Designing a minibinder against a bacterial septum formation initiator family protein

The target is a bacterial protein of the septum formation initiator family, possibly just one domain of it: MAEDPMEDAVTIEKLLGRKPQGKYEVAVRRVDGTPRVIKNAPFLDDGTPMPTTYWLVDPEDRLRISRLESTGAIDEAETEIGLDRLNESHLHYEEERNKAIGKDHKGPRPSGGVGGTRRGIKCLHAHYAWFLAGGNDPVGVWIENRLKIDKEINKWTQL

The starting design is a minibinder of 91 residues: MKKKAKASITDDGKKVDVKLDGNLLTVTLTDGDKVDTFTKDVSKGGYAQVFEQAENQNSHFDLDAFEDYVAHLIWEKFDLPVPIDNLEEEN

Structure prediction before any mutation:
């Protein structure tokens, strides 16, 4: 199904609460075609480095991840996954982002891994967005498993 | 969150001083007797989008992304490709 780029732009501005200041494309959609994840160019239109390659724009996903973070999940995930595996994940994310930067680019570029992170986990939303877009990220796997567990708990607590 | 940070970098005989106080960024280039300064309200423009989205999905100031932004501004204003990797937050 072909999507209308103007309709995507209106929808994404509404979902983000502001107009994006850089080029992007929709990387993941819900079945109904609604954008779920966008992939950002590595620079905004004004040249500002944009380290967050994948943004989670779906409001249901954003809420689920924010609730997960409120339970202390960032620290829990760091402990269970370990800094060595996180460092590998950040290097892979940075490598992917760098492929979109022209080899003749002069001047500063976005640095760090997932969402610009140099060590540990800053944001589960950025990890989950990358995972949904097909990224090989142990944090994304950890999040997906935790969200499945929460669904099972809710199912059991129903009257 | 109160934002105060600073850095000083010397490259090829030129000194770049960076100071953030709240939302006001001040950058000073000293090149011998020549001194150039610019200020920027970082609550607006491109950095505001990068920073606000990170805060909405993450509840702390992203100093690393700010360093990349400052390096970009220095390059844009002064044509000087100085990396910023030593920005120190002040309490």
């Amino acid at each position: 199904m072909a999507e209308d780029p103007m309709e995507d732009a209106v929808t994404i501005e509404k979902l983000l609460g502001r107009k994006p200041q850089g080029k992007y494309e929709v990387a993941v959609r819900r079945v109904d075609g609604t954008p779920r994840v966008i992939k950002n160019a590595p620079f905004l239109d004004d040249g500002t480095p944009m380290p967050t390659t994948y943004w989670l724009v779906d409001p249901e996903d954003r809420l689920r991840i924010s609730r997960l973070e409120s339970t202390g999940a960032i620290d829990e995930a760091e402990t269970e996954i370990g800094l060595d595996r996180l460092n590998e994940s950040h290097l892979h994310y940075e490598e992917e982002r760098n492929k979109a930067i022209g080899k003749d680019h002069k001047g500063p570029r976005p640095s760090g891994g997932v969402g610009g992170t140099r060590r540990g986990i800053k944001c589960l939303h950025a990890h989950y967005a990358w995972f949904l877009a097909g990224g090989n990220d142990p944090v994304g796997v950890w999040i997906e498993n935790r969200l499945k567990i929460d669904k099972e708990i809710n199912k059991w607590t129903q009257l | 969150m109160k934002k105060k940070a600073k850095a000083s970098i010397t490259d090829d005989g030129k000194k770049v001083d960076v100071k953030l106080d709240g939302n006001l960024l001040t950058v000073t280039l000293t090149d011998g007797d020549k001194v150039d300064t610019f200020t920027k309200d970082v609550s607006k423009g491109g950095y505001a989008q990068v920073f606000e989205q990170a805060e909405n999905q993450n509840s702390h100031f992203d100093l690393d992304a700010f360093e990349d932004y400052v390096a970009h501004l220095i390059w844009e204003k002064f044509d000087l490709p100085v990396p910023i990797d030593n920005l120190e937050e002040e309490n």

The site is made largely of target loops, around R18 to Q21, L44 to P51 and K106 to K122, together with W55 on a strand and H125 on a helix. The binder faces it with two helices and the loop that joins them. All structures and binding changes here are computed, and none has been checked by experiment. Each mutant is compared with the parent sequence, meaning the best design up to that point.

Problem: What does Q53->W, in the binder's first helix, do to binding?

Solution: Predicted affinity stays about the same, and the parent sequence is kept. Q53 rests against target W55, while tryptophan also reaches target L16, L56 and R62. The large ring fits, but covering more surface brings no evident benefit.

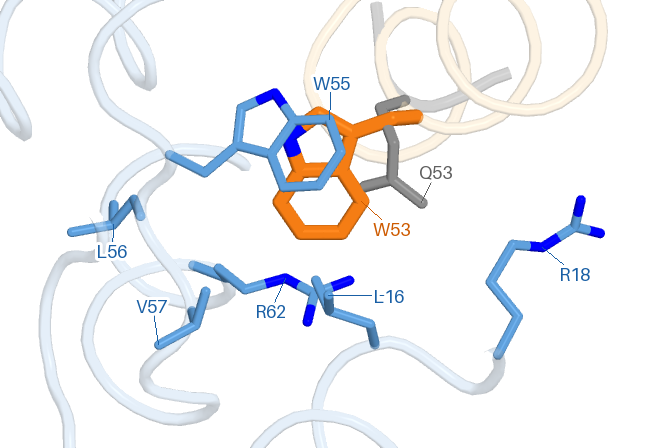
Q53->W near target L16, W55, L56 and R62, with the old side chain in gray, the new one in orange and target residues in blue. Each close-up shows one of several predicted models, with close polar atoms joined by dashes; a bond that most other predictions lack is treated as absent in the text.

Problem: How does the binder respond to D64->T in its second helix?

Solution: Predicted affinity decreases sharply, so D64 stays. The aspartate forms salt bridges with target R118 and K122, and with neutral threonine the binder cannot be placed reliably. This basic patch probably needs the negative charge.

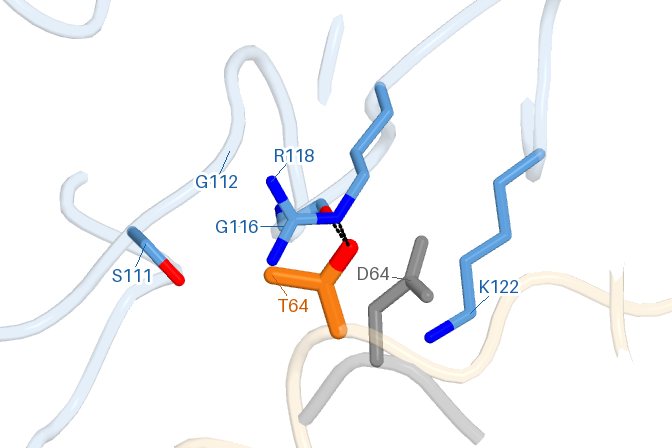
D64->T with target S111, R118 and K122.

Problem: What happens with D62->E, in the loop between the binder's helices?

Solution: The replacement is expected to leave affinity essentially unchanged and is not adopted. D62 pairs with target K122, whereas the longer glutamate finds no lasting partner. Elsewhere, binder E52 now packs against target R18. The salt bridge at 62 appears dispensable, at least while the charge remains.

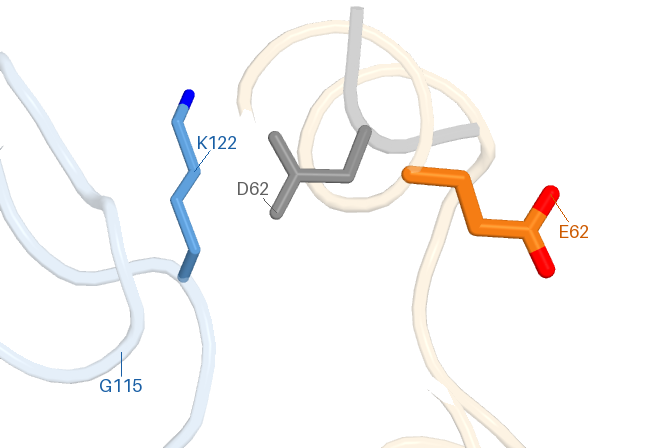
D62->E beside target G115 and K122.

Problem: What is the effect of G45->W, in the loop before the binder's first helix?

Solution: This is expected to reduce affinity greatly, and glycine stays. G45 has no stable contact with the target, so lost interactions cannot explain why the mutant has no dependable binding mode. Tryptophan may crowd the interface, or the loop may need backbone angles that glycine adopts most easily.

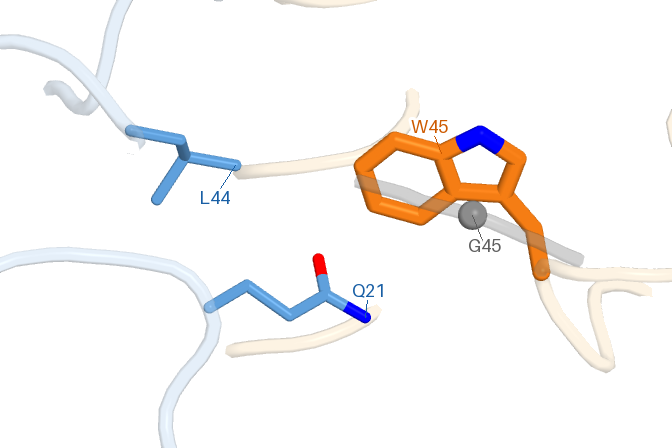
G45->W near target Q21 and L44.

Problem: How do Q53->F, N58->E and H72->E fare together?

Solution: Predicted affinity falls steeply, and all three are dropped. In the parent sequence, Q53 touches target W55, loop residue N58 has no steady partner, and H72 in the second helix lies on target G47 and P49, hydrogen bonding to the G47 backbone. The mutant yields no trustworthy complex. A carboxylate could be poorly suited to that glycine and proline surface, but the replacements cannot be judged separately.

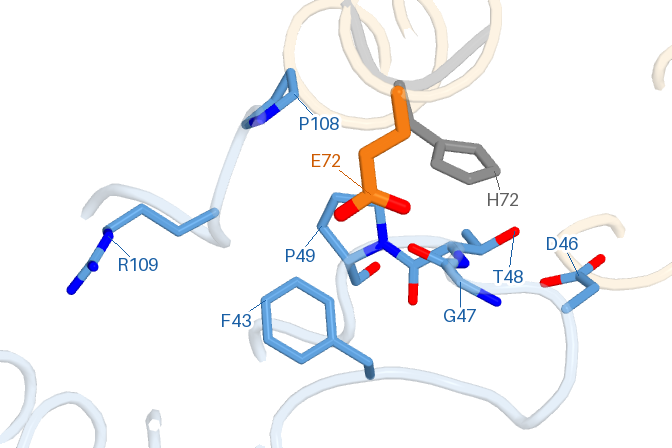
H72->E near target G47, T48 and P49, with the mutant laid onto the earlier design's pose.

Problem: What follows from Q57->D, late in the binder's first helix?

Solution: Little changes in predicted affinity, so Q57 remains. Glutamine packs against target H125 and hydrogen bonds to it through the binder's backbone. Aspartate gives this up for a salt bridge with target R62, apparently an even trade.

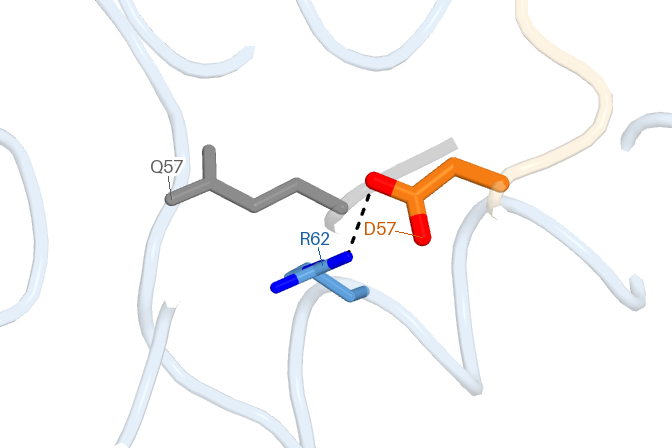
Q57->D and target R62, with the old binder laid onto the new pose.

Problem: What comes of combining E52->Y and Q53->M in the first helix with H72->F in the second?

Solution: The combination is expected to enhance affinity and becomes the parent sequence. E52 had a salt bridge with target R18, which tyrosine only grazes. M53 extends the contact with target W55 to L16 and R18. F72 loses histidine's hydrogen bond but lies across target G47, T48 and P49. Binder Q49 also loses its hydrogen bond to the target Q21 backbone. Nonpolar packing seems to outweigh the lost polar interactions, though no single replacement can take the credit.

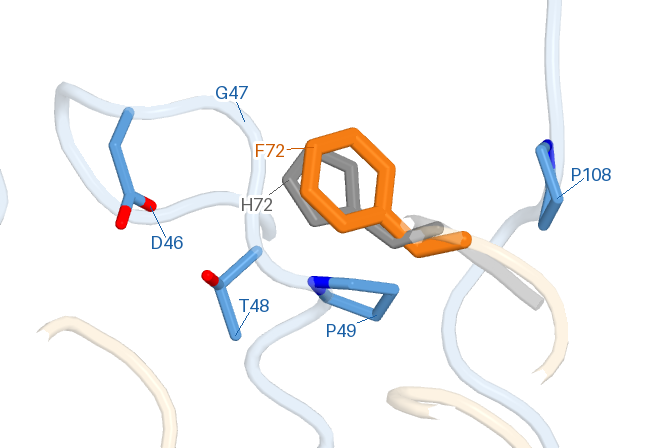
H72->F against target G47, T48 and P49.

Problem: What do Q57->M, E67->K, A71->V and F72->I do as a set?

Solution: They are expected to reduce affinity severely and are discarded. Q57 had packed on target W55 and H125 and hydrogen bonded to the L56 backbone. In the second helix, E67 paired with target R118, A71 met P108, and F72 covered G47 to P49. No convincing complex emerges for the mutant. Lysine may repel R118, and branched valine and isoleucine may fit poorly, but the cause is unresolved.

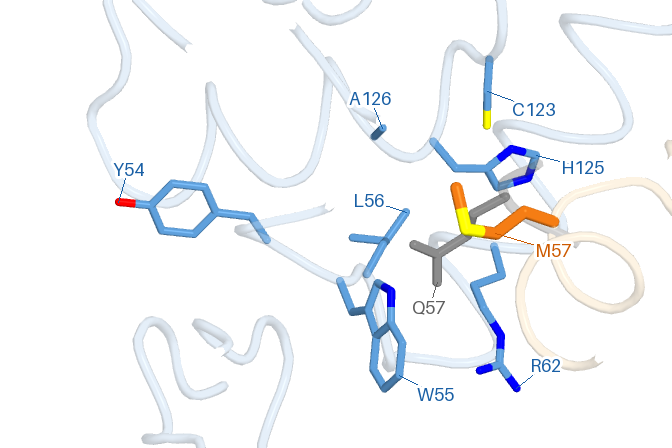
Q57->M among target W55, L56, R62 and H125.

Problem: Where do N56->S, Q57->P, E67->G and W75->N, spread over both helices, leave the binder?

Solution: Predicted affinity is far lower, and the parent sequence stands. N56 only brushed target H125, but Q57 engaged target W55, L56 and H125, E67 paired with R118, and W75 lay along K106, G107 and P108. The mutant's position on the target is uncertain. Proline and glycine tend to destabilize helices, and asparagine lacks tryptophan's broad face, so several causes are plausible.

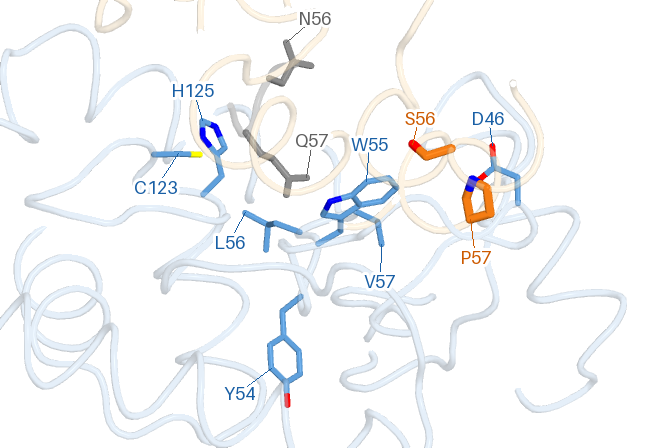
Q57->P and N56->S near target W55, L56 and H125, with the mutant laid onto the earlier design's pose.

Problem: How does a mutant with M53->Y, A54->R and W75->R compare?

Solution: A large decrease in affinity is predicted, and none is kept. M53 had packed on target L16, R18 and W55, neighboring A54 had no regular contact, and W75 covered target K106 to P108. The mutant cannot be positioned with confidence. Size at 53 is an unconvincing explanation, since tryptophan was tolerated there. Arginine in place of W75, close to target K106, is one suspect.

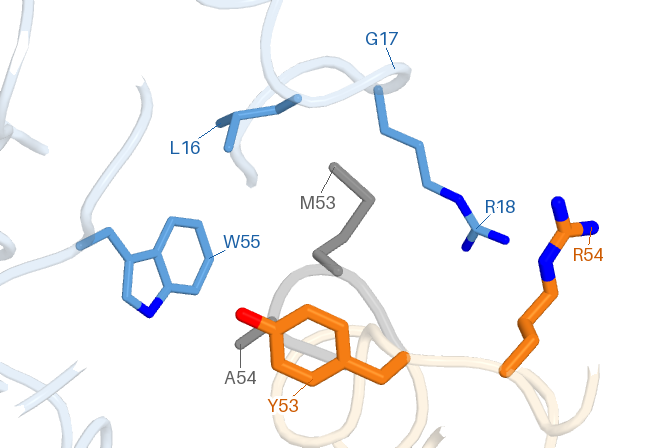
M53->Y and A54->R near target L16, R18 and W55, with the mutant laid onto the earlier design's pose.

Problem: What is the result of A5->L in the first strand, Y47->W and Q49->M in the first helix, and P81->K in a later loop?

Solution: Predicted affinity increases, and all four enter the parent sequence. Position 5 stays out of the interface, and W47 loses tyrosine's faint contact with target T48. M49 keeps glutamine's contacts with target P20, Q21 and L44 and adds R18 and W55, while K81 reaches target G107. Flexible, nonpolar methionine looks well matched to its patch, although it is not tested alone.

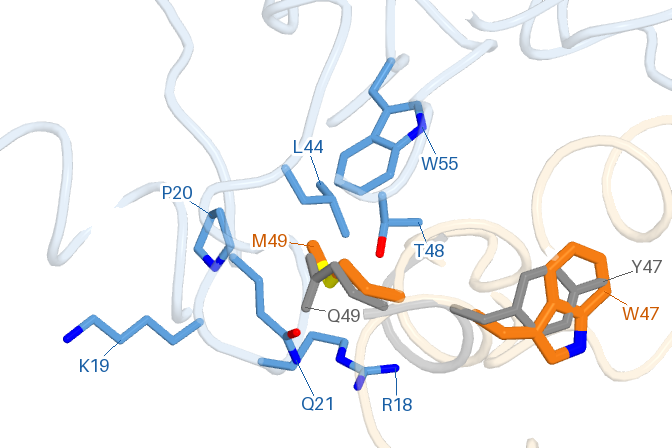
Q49->M and Y47->W with target R18, P20, Q21, L44, T48 and W55.

Problem: What does D68->N, in the second helix, change?

Solution: It is expected to reduce affinity, so aspartate is retained. D68 hydrogen bonds to the backbone and side chain of target S111 and forms a salt bridge with target R118. Asparagine bonds to the target R109 and S111 backbone and packs on P49 and P110, but loses the salt bridge and the bond to the serine side chain. Binder S59 gains contact with target C123, while K81 leaves G107. Since the two residues are similar in shape, charge probably matters.

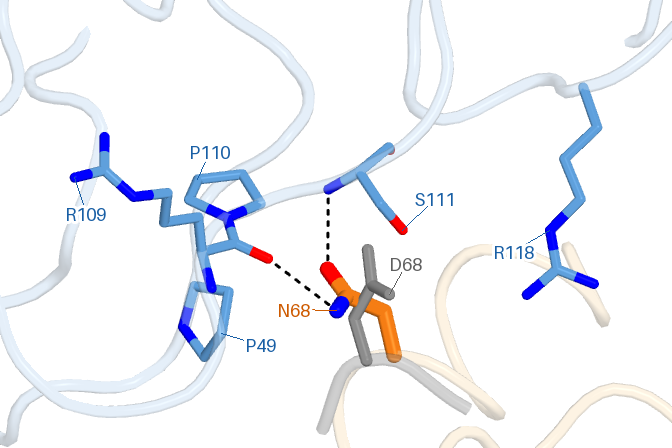
D68->N with target P49, R109, P110, S111 and R118.

Problem: How does A65->V, in the same helix, affect the complex?

Solution: Predicted affinity rises, and V65 is carried forward. Alanine scarcely reaches target P51, whereas valine packs against its ring, probably filling a small nonpolar gap. Binder M53 also picks up target M50, and the gain comes even though binder E67 loses its salt bridge with target R118.

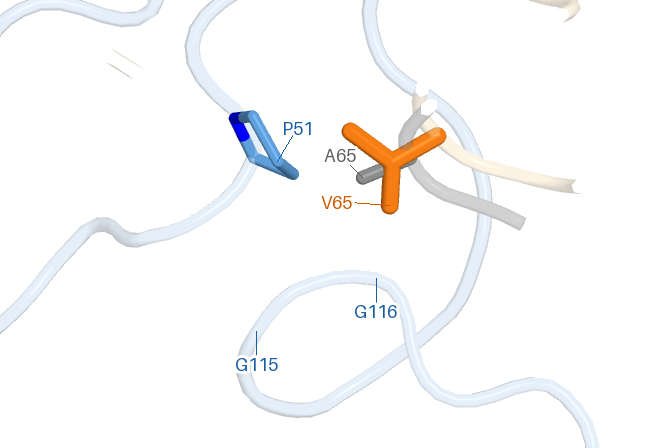
A65->V beside target P51, G115 and G116.

Problem: What happens when M49->Q and Q57->T in the first helix accompany S59->K and D62->Y in the following loop?

Solution: The set is expected to reduce affinity substantially and is left behind. M49 had spanned target R18, P20, Q21, L44 and W55, and Q57 had met W55 and H125. S59 lightly touched target K122 and C123, and D62 paired with K122. The mutant has no well-defined bound arrangement. Glutamine at 49 was compatible with earlier complexes, so the more positive loop facing K122 may contribute, but this is not isolated.

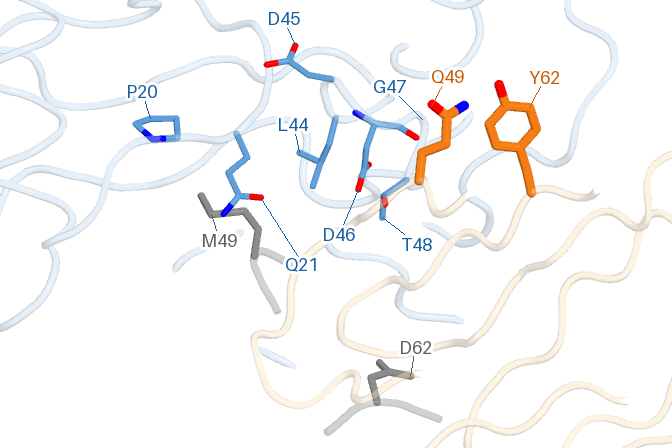
M49->Q and D62->Y, with target P20, Q21 and L44 drawn and the mutant laid onto the earlier design's pose.

Problem: What does K2->P do at the binder's N terminus?

Solution: It is expected to enhance affinity and joins the parent sequence. Neither lysine nor proline makes a sustained target contact. Binder N56 now packs on target W55 and hydrogen bonds to R62, but the contacts do not explain how so distant a replacement would cause that.

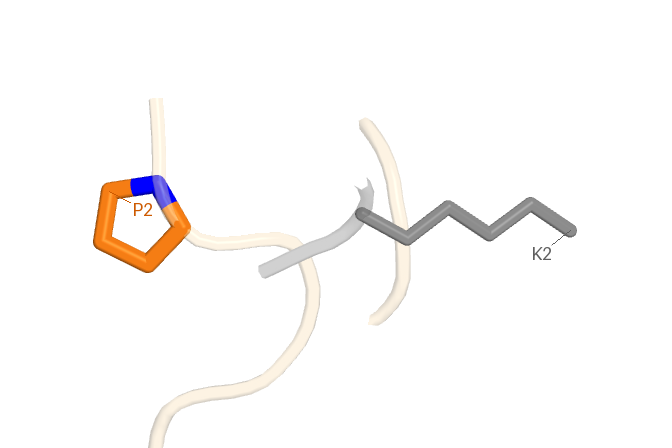
K2->P, with the old binder laid onto the new pose and no target residue close enough to be drawn.

Problem: How does D68->E, in the second helix, compare with the parent sequence?

Solution: Predicted affinity decreases, and D68 stays. Glutamate preserves the hydrogen bonds to target S111 and packs on P110, but loses the salt bridge with target R118. Binder N58 gains a hydrogen bond to target E69, while N56 leaves W55. Taken with the asparagine result, this suggests the position needs both aspartate's charge and its short reach.

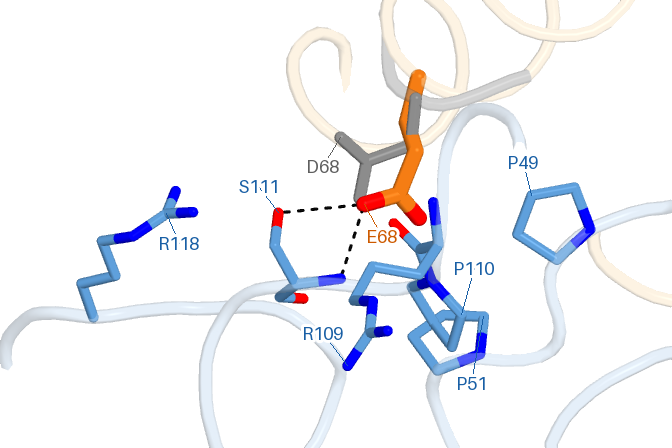
D68->E with target P110, S111 and R118.

The best design carries K2->P, A5->L, Y47->W, Q49->M, E52->Y, Q53->M, A65->V, H72->F and P81->K. Its interface is modelled with confidence, and its predicted affinity is far higher than that of the starting design.

Its sequence is: MPKKLKASITDDGKKVDVKLDGNLLTVTLTDGDKVDTFTKDVSKGGWAMVFYMAENQNSHFDLDVFEDYVAFLIWEKFDLKVPIDNLEEEN

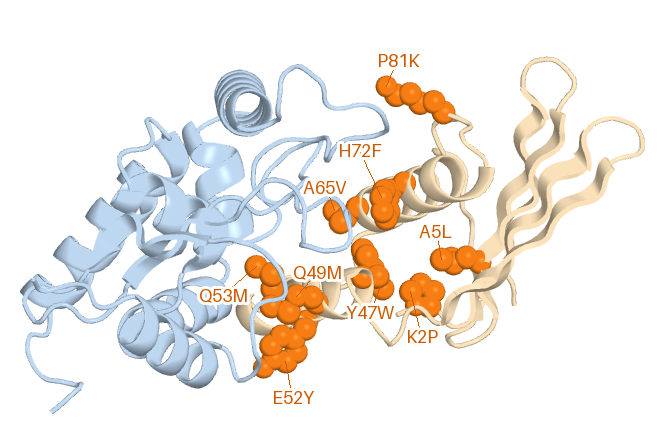
The whole final complex, with the target in pale blue, the binder in pale orange and side chains that differ from the start as orange spheres.

The predictions favor nonpolar packing on one part of this target and precisely placed acids on another. In the first helix, binder M49 and M53 meet target W55 and its surroundings, with Y52 on L16 and R18 and Q57 reaching H125. In the second, V65 fits target P51, F72 covers G47 to P49, and W75 lies along K106 to P108. Of these side chains, only V65 has a benefit predicted in isolation. Facing target S111, R118 and K122, the predictions favor aspartate at binder positions 64 and 68, while 62 accepts either acid.

They disfavor threonine at 64, a neutral or longer side chain at 68, and tryptophan in place of G45. With less certainty, because these changes came in groups, they also argue against replacing W75, putting proline or glycine into the helices, and adding positive charge opposite the target's basic loops.